The starting design is a nanobody that lies against a strand of its target, a DUF4926 domain-containing protein, making contact mainly through CDR2 and CDR3.

Target sequence: MTEEDPKQEHSDFAGEFTEDGVTVLVDIFRPAGSTGGWSLEVIDQDEGLTVWEELFATDREAYEEFLATVERDGIRSFLEEPETPLH

Starting nanobody: DVQLVESGGGLVQPGGSLRLSCAASGRTSSNYLMGWFRQAPGKEREFIGAILISRGRIYYAVSEKGRFTISRDNSKNTLYLQMNSLRPEDTAVYYCAAGKGGIRITSASYYDYWGQGTLVTVSS

Predicted starting complex, target first:
């Protein structure tokens, strides 16, 4: 089974976002024809993927959560963190 | 708490295939992310791929294109890794891991539960 969703509706809020020399790809989407919530995912320039488990009632709310994360934690918070804390 | 047990590792010749299994038990009612990592001697753990269990959405590392396939048995809480066209550089201990969504899923530090690992050796 191909794991690409065959039909997705992508929000107009989706797209590249650049701040402080860092560009990420913000994706906000739901199955086409769905009345369910919107997914939020971010792909960073180090090929890392950040996934929100929460679905958002509106695409605007998903984008606002992305912006809040950037403001709260900085856009570099999407990039690779130190991998191996001791214990 | 979730317990994870990997199986299916072993010695295989280059070009061969193996299917690894990860049996999950314990408290699995949360929306968990399950994934596969591997660690070659002297290297850091490397992300292979993961499934977001609540939605069945599967993610792969960009570097693992086309040779590895993740699947899940919906009825048995078991995650699989099908590995084809194996090469000596695939030699590693393969780990199953579980964590919550809303994390950087490619980073091992965000997974709370780990299996003991299963060794895959690719050699003539």
């Amino acid at each position: 089974m191909t794991e690409e969703d065959p039909k997705q509706e992508h929000s107009d809020f989706a797209g590249e976002f650049t701040e402080d020399g860092v560009t990420v790809l913000v994706d906000i989407f739901r199955p086409a024809g769905s009345t369910g919530g919107w997914s939020l995912e971010v792909i960073d320039q180090d090929e890392g993927l950040t996934v929100w488990e929460e679905l958002f009632a509106t695409d605007r709310e998903a984008y606002e959560e992305f912006l809040a994360t950037v403001e709260r934690d900085g856009i570099r918070s999407f990039l690779e963190e130190p991998e191996t804390p001791l214990h | 708490d979730v317990q994870l047990v990997e199986s299916g590792g072993g010695l295989v010749q280059p070009g061969g295939s193996l299917r690894l299994s990860c049996a999950a038990s314990g408290r699995t009612s949360s929306n968990y992310l399950m994934g596969w990592f591997r660690q070659a001697p002297g290297k850091e753990r490397e992300f292979i791929g993961a499934i977001l269990i609540s939605r069945g959405r599967i993610y792969y590392a960009v570097s693992e294109k086309g040779r590895f396939t993740i699947s899940r048995d919906n009825s048995k809480n078991t995650l699989y890794l099908q590995m084809n066209s194996l090469r000596p550089e695939d030699t590693a201990v393969y780990y199953c891991a579980a964590g919550k969504g809303g994390i950087r899923i490619t980073s091992a530090s965000y997974y709370d539960y780990w299996g003991q690992g299963t060794l895959v050796t690719v050699s003539s």

Numbering is sequential along each chain and follows no antibody scheme. In CDR3, Gly102, Ile103 and Ile105 form backbone hydrogen bonds with the target's Val51 and Leu49, while Arg104 makes salt bridges with its Asp44 and Glu80. From CDR2, Tyr59 covers target Leu49 and Val51 and joins Arg57 in engaging target Glu41. All structures and binding outcomes here are computed predictions, not measurements.

Ser109→Gly, in CDR3, makes predicted binding stronger. The serine has no stable partner, and the glycine only grazes target Pro82. Nearby, however, binder Arg104 and Ser107 gain polar contacts with target Glu81, and binder Thr106 settles against target Leu49. Glycine may let the loop adjust to the surface. This mutant becomes the running best.

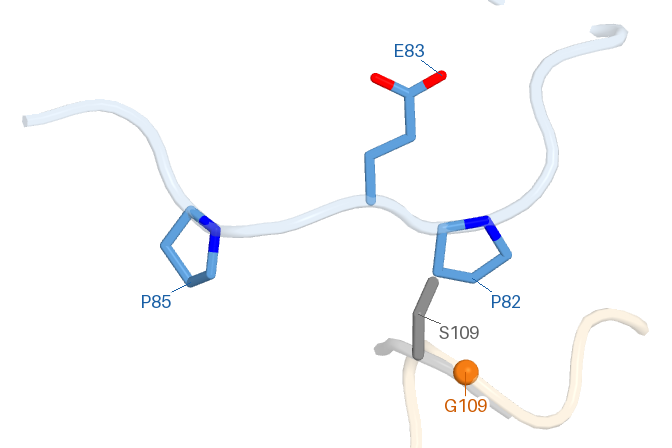
Ser109→Gly beside target Pro82, Glu83 and Pro85, with the old side chain gray, the new one orange and target residues blue. Dashes in these pictures mark polar contacts in a single prediction; the text counts only contacts that most of the models share.

Tyr110→Leu, at the next CDR3 position, is disfavored by the calculation. The tyrosine rests against target Pro82, whereas the leucine mutant cannot be placed reliably. Aromatic faces pair well with proline rings, and a branched side chain may be a poor substitute. Tyr110 stays.

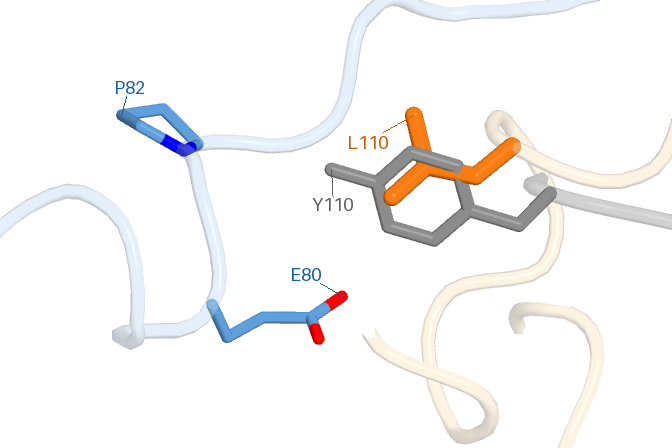
Tyr110→Leu with target Glu80 and Pro82.

With Gly102→Arg, in CDR3, predicted binding is much stronger. Where glycine only skims the target strand, arginine lies against target Thr50, Trp52 and Thr69, forms a salt bridge with Asp73 and hydrogen-bonds to Ser77. Its length and charge seem well matched to an aromatic surface with an acid beyond it. The pose shifts: binder Leu33 meets target Val51 and binder Gly101 pairs with the backbone of target Glu53, although binder Arg104 loses target Leu79 and Glu81. The mutation joins Gly109 in the running best.

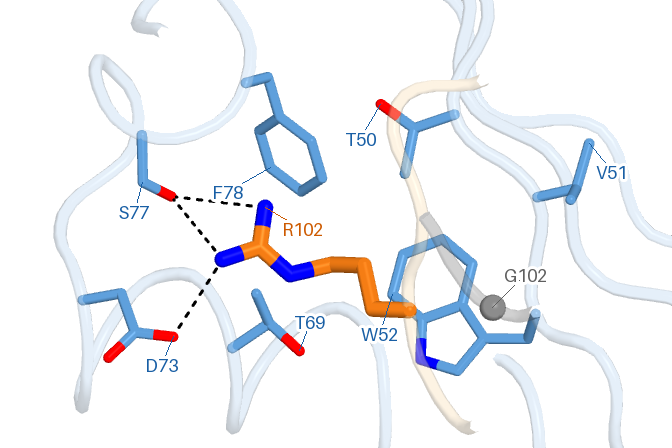
Gly102→Arg among target Thr50, Trp52, Thr69, Asp73 and Ser77.

Ser107→Lys, also in CDR3, leaves predicted binding about the same. A hydrogen bond to target Glu81 gives way to packing against that residue, with no salt bridge despite the opposite charges, and binder Arg104 picks up contacts with target Leu79. The gains and losses may cancel, and the lysine is not adopted.

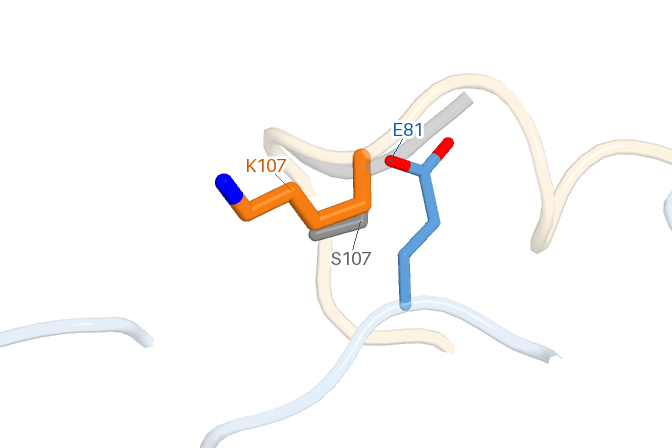
Ser107→Lys next to target Glu81.

In CDR1, Leu33→Lys is strongly disfavored by the calculation. Leucine touches target Val51, but lysine finds no lasting partner. The nanobody shifts, bringing its Tyr32 onto the target strand, while its Arg102 loses target Thr69 and Asp73 and its Gly101 loses target Glu53. A charge at this nonpolar spot probably disturbs the seating of CDR3. Leu33 is retained.

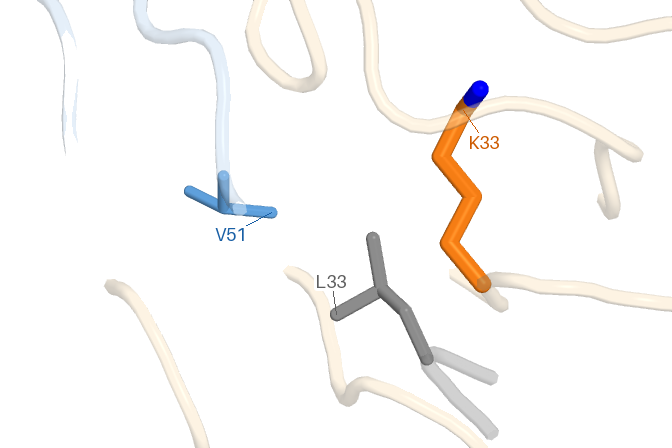
Leu33→Lys with target Val51.

Ile103→Tyr, in CDR3, gives far weaker predicted binding and is dropped. Both residues make the same backbone hydrogen bond to target Val51, so the losses lie elsewhere: binder Leu33, Gly101 and Arg102 part from target Val51, Glu53 and Thr69, respectively. The larger ring may distort the loop around it.

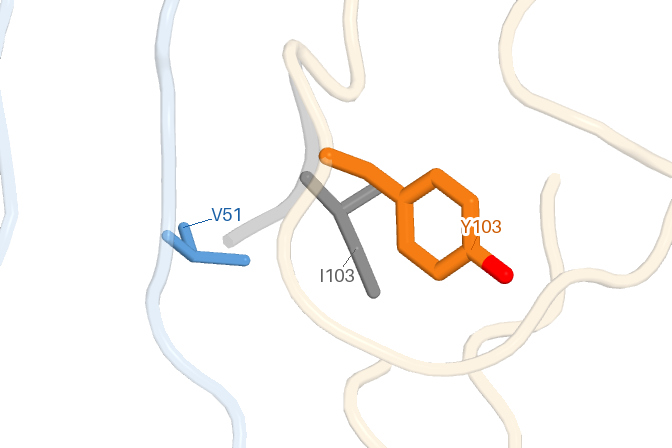
Ile103→Tyr with target Val51.

For Tyr59→Asn, in CDR2, predicted binding is much weaker. Tyrosine hydrogen-bonds to target Glu41 and covers target Leu49 and Val51, whereas asparagine scarcely reaches Leu49. It appears too short and polar to do either job, and the running best is unchanged.

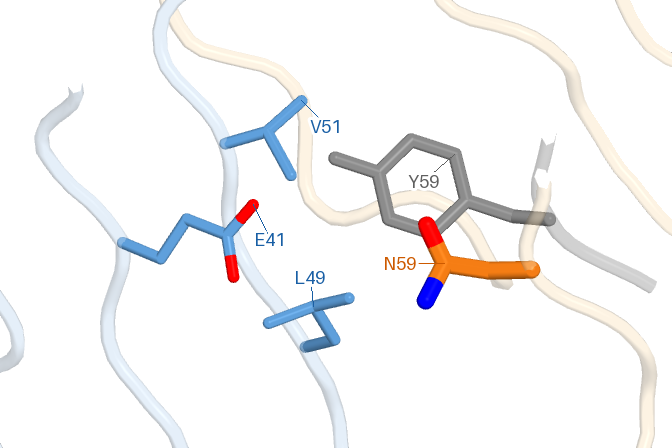
Tyr59→Asn facing target Glu41, Leu49 and Val51.

Tyr111→Phe removes a hydroxyl from CDR3, and the calculation disfavors it heavily. Neither ring holds a steady contact with the target, and binder Thr106 even gains contacts with target Gly48 and Leu49. The contacts do not explain the result. The tyrosine is kept.

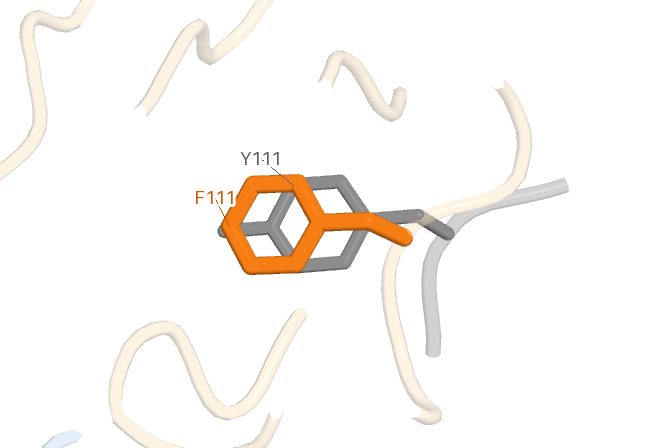
Tyr111→Phe, with no target residue near enough to be drawn.

Gly99→Leu, near the start of CDR3, weakens predicted binding sharply. Glycine just brushes target Glu53, and the mutant has no dependable pose from which to read contacts. The loop may lack room for a side chain here, or need a backbone shape that glycine allows. Gly99 remains.

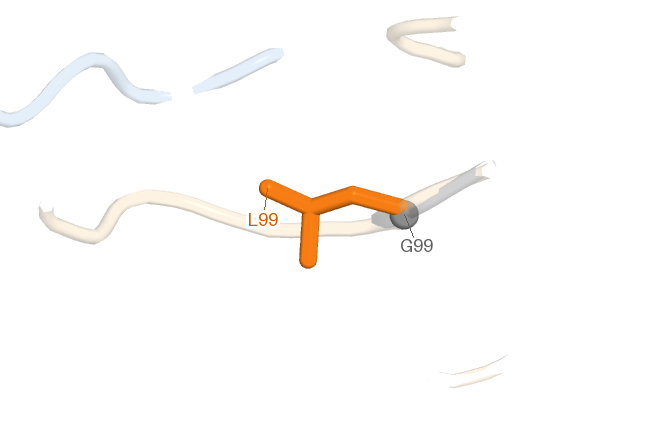
Gly99→Leu laid onto the earlier design's pose, with no target residue near enough to be drawn.

Gly101→Arg, further along CDR3, is also strongly disfavored by the calculation. Glycine pairs its backbone with target Glu53, but arginine makes only glancing contact with that residue and target Val51. Binder Leu33 and Arg102 also lose packing contacts. Close backbone approach seems to matter more here than complementary charge, and the mutation is discarded.

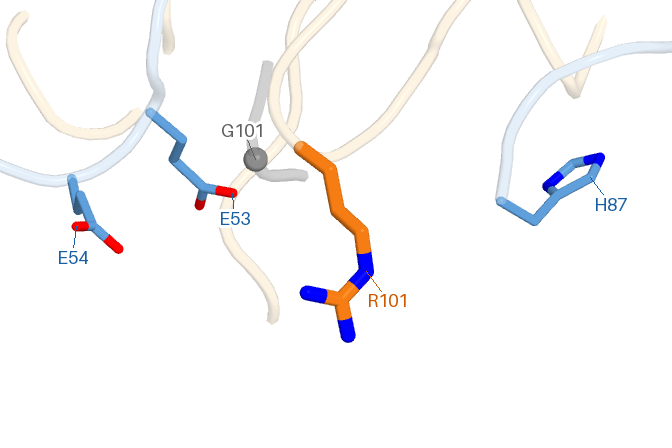
Gly101→Arg near target Glu53, Glu54 and His87.

Tyr111→Ser takes the whole ring from this CDR3 position, and predicted binding is far weaker. Neither residue engages the target steadily, but neighboring binder Tyr110 loses its contact with target Pro82. Tyr111 may support the loop's shape, in a way that neither phenylalanine nor serine can reproduce. The running best stands.

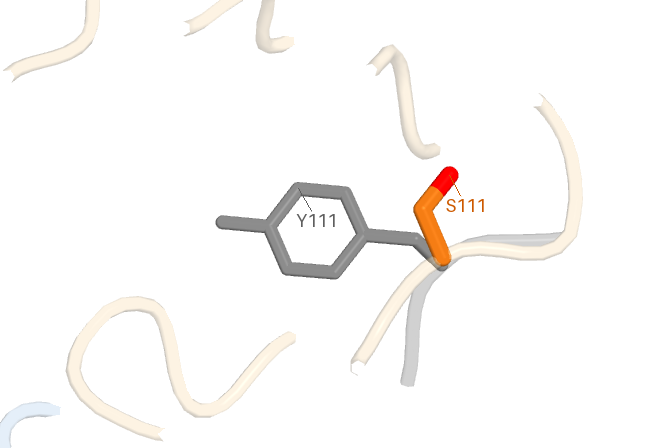
Tyr111→Ser, with no target residue within drawing range.

In CDR2, Arg55→Gly is neither favored nor disfavored by the calculation. The arginine hydrogen-bonds to target Ser39 and the backbone of target Trp52 and Glu53, and leans on target Leu55. Glycine keeps none of this. Those contacts may only just repay the cost of ordering and desolvating a long, charged side chain. Arg55 stays.

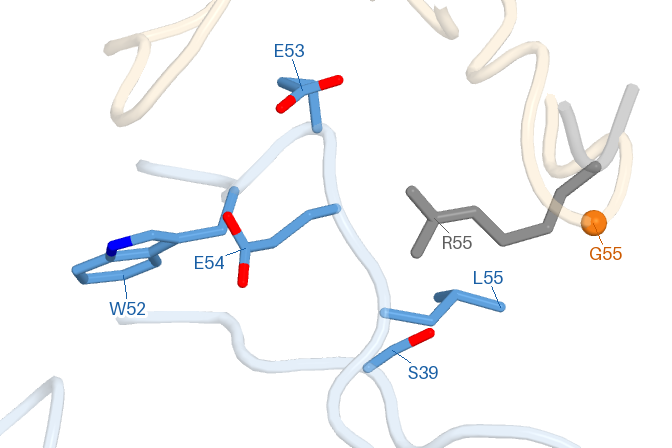
Arg55→Gly with target Ser39, Trp52, Glu53 and Leu55.

Ser107→Asn, in CDR3, yields stronger predicted binding. Serine's hydrogen bond to target Glu81 is replaced by faint contact with target Glu81 and Pro82, and binder Leu33 comes away from target Val51. These changes offer no clear reason for the gain. Asn107 is carried into the running best alongside Arg102 and Gly109.

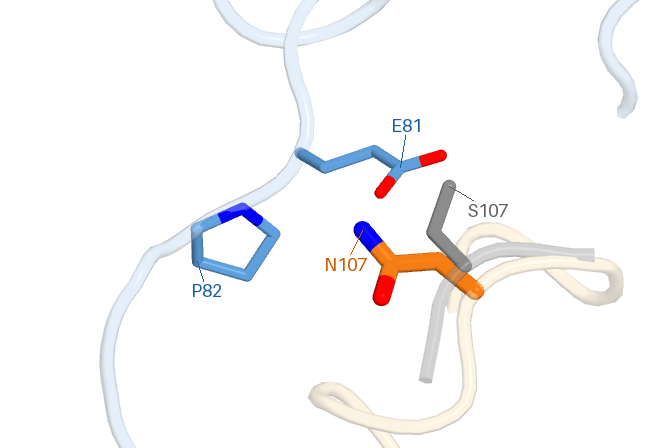
Ser107→Asn beside target Glu81 and Pro82.

After Ile105→Ser, in CDR3, predicted binding is much weaker. Isoleucine pairs its backbone with target Leu49 and sets its side chain against target Leu49 and Val51. With serine, the nanobody's placement becomes uncertain. A small polar group presumably cannot cover this hydrophobic patch, and Ile105 is kept.

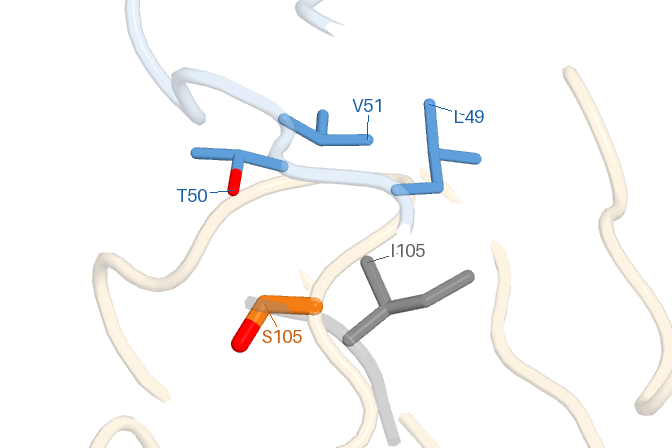
Ile105→Ser laid onto the earlier design's pose, with target Leu49, Thr50 and Val51.

Tyr59→Phe, in CDR2, is disfavored by the calculation and is not adopted. The ring still covers target Leu49 and Val51, but the hydrogen bond and packing with target Glu41 disappear, and the contacts of binder Ser54 and Arg55 change. Together with the larger loss for asparagine, this suggests that both ring and hydroxyl contribute.

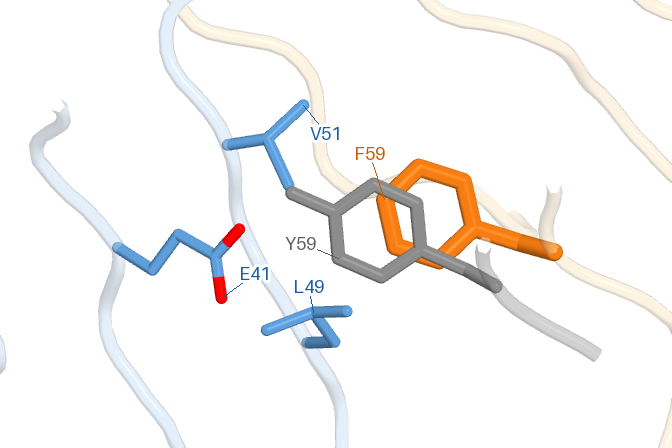
Tyr59→Phe facing target Glu41, Leu49 and Val51.

Tyr111→Phe, now made in the CDR3 that carries Asn107, again gives far weaker predicted binding. Tyrosine has only a marginal contact with target His87, and phenylalanine has no stable one. So small a difference hardly accounts for the loss, which may reflect a role for the hydroxyl within the nanobody. Tyr111 remains.

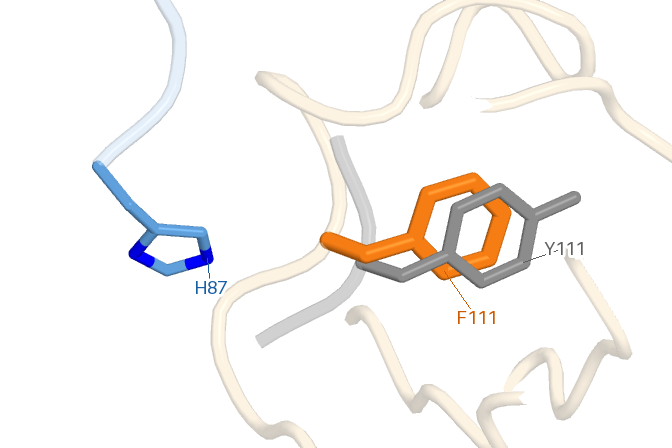
Tyr111→Phe with target His87.

The best design overall is Gly102→Arg + Ser107→Asn + Ser109→Gly. Its predicted binding is much stronger than that of the starting nanobody, and its interface is modelled with confidence.

Final nanobody: DVQLVESGGGLVQPGGSLRLSCAASGRTSSNYLMGWFRQAPGKEREFIGAILISRGRIYYAVSEKGRFTISRDNSKNTLYLQMNSLRPEDTAVYYCAAGKGRIRITNAGYYDYWGQGTLVTVSS

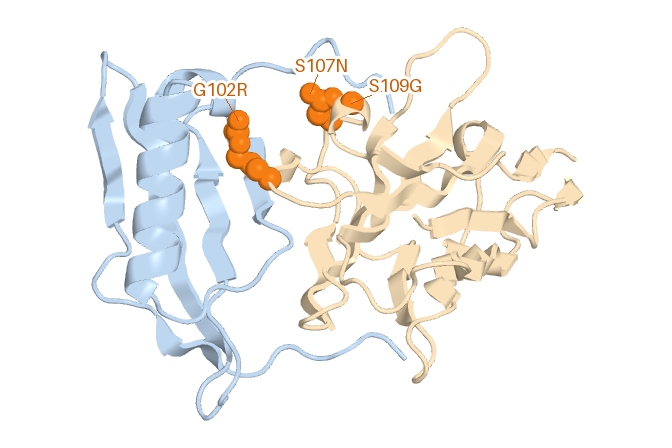
The final complex, with the target pale blue, the binder pale orange and the side chains that differ from the start as orange spheres.

Against this target, the predictions favor a CDR3 whose backbone pairs with the exposed strand, binder positions 101, 103 and 105 meeting target Glu53, Val51 and Leu49. They favor arginine at binder position 102, reaching across target Trp52 to Asp73 and Ser77. The target's Leu49 and Val51 call for hydrophobic cover from binder Ile105 and Tyr59, whose hydroxyl also engages target Glu41. Binder Arg57 and Arg104 supply salt bridges to the acidic surface, though no mutation tests them. Asparagine at binder position 107 and glycine at 109 help despite little direct contact, while binder Arg55 appears dispensable.

Within the nanobody, the predictions argue against bulky replacements for Gly99, Gly101 or Ile103, against lysine at 33, and against giving up Tyr110 or Tyr111. Added positive charge is no general remedy on this acidic target: it is favored only at position 102, where the side chain both packs against the surface and forms a salt bridge.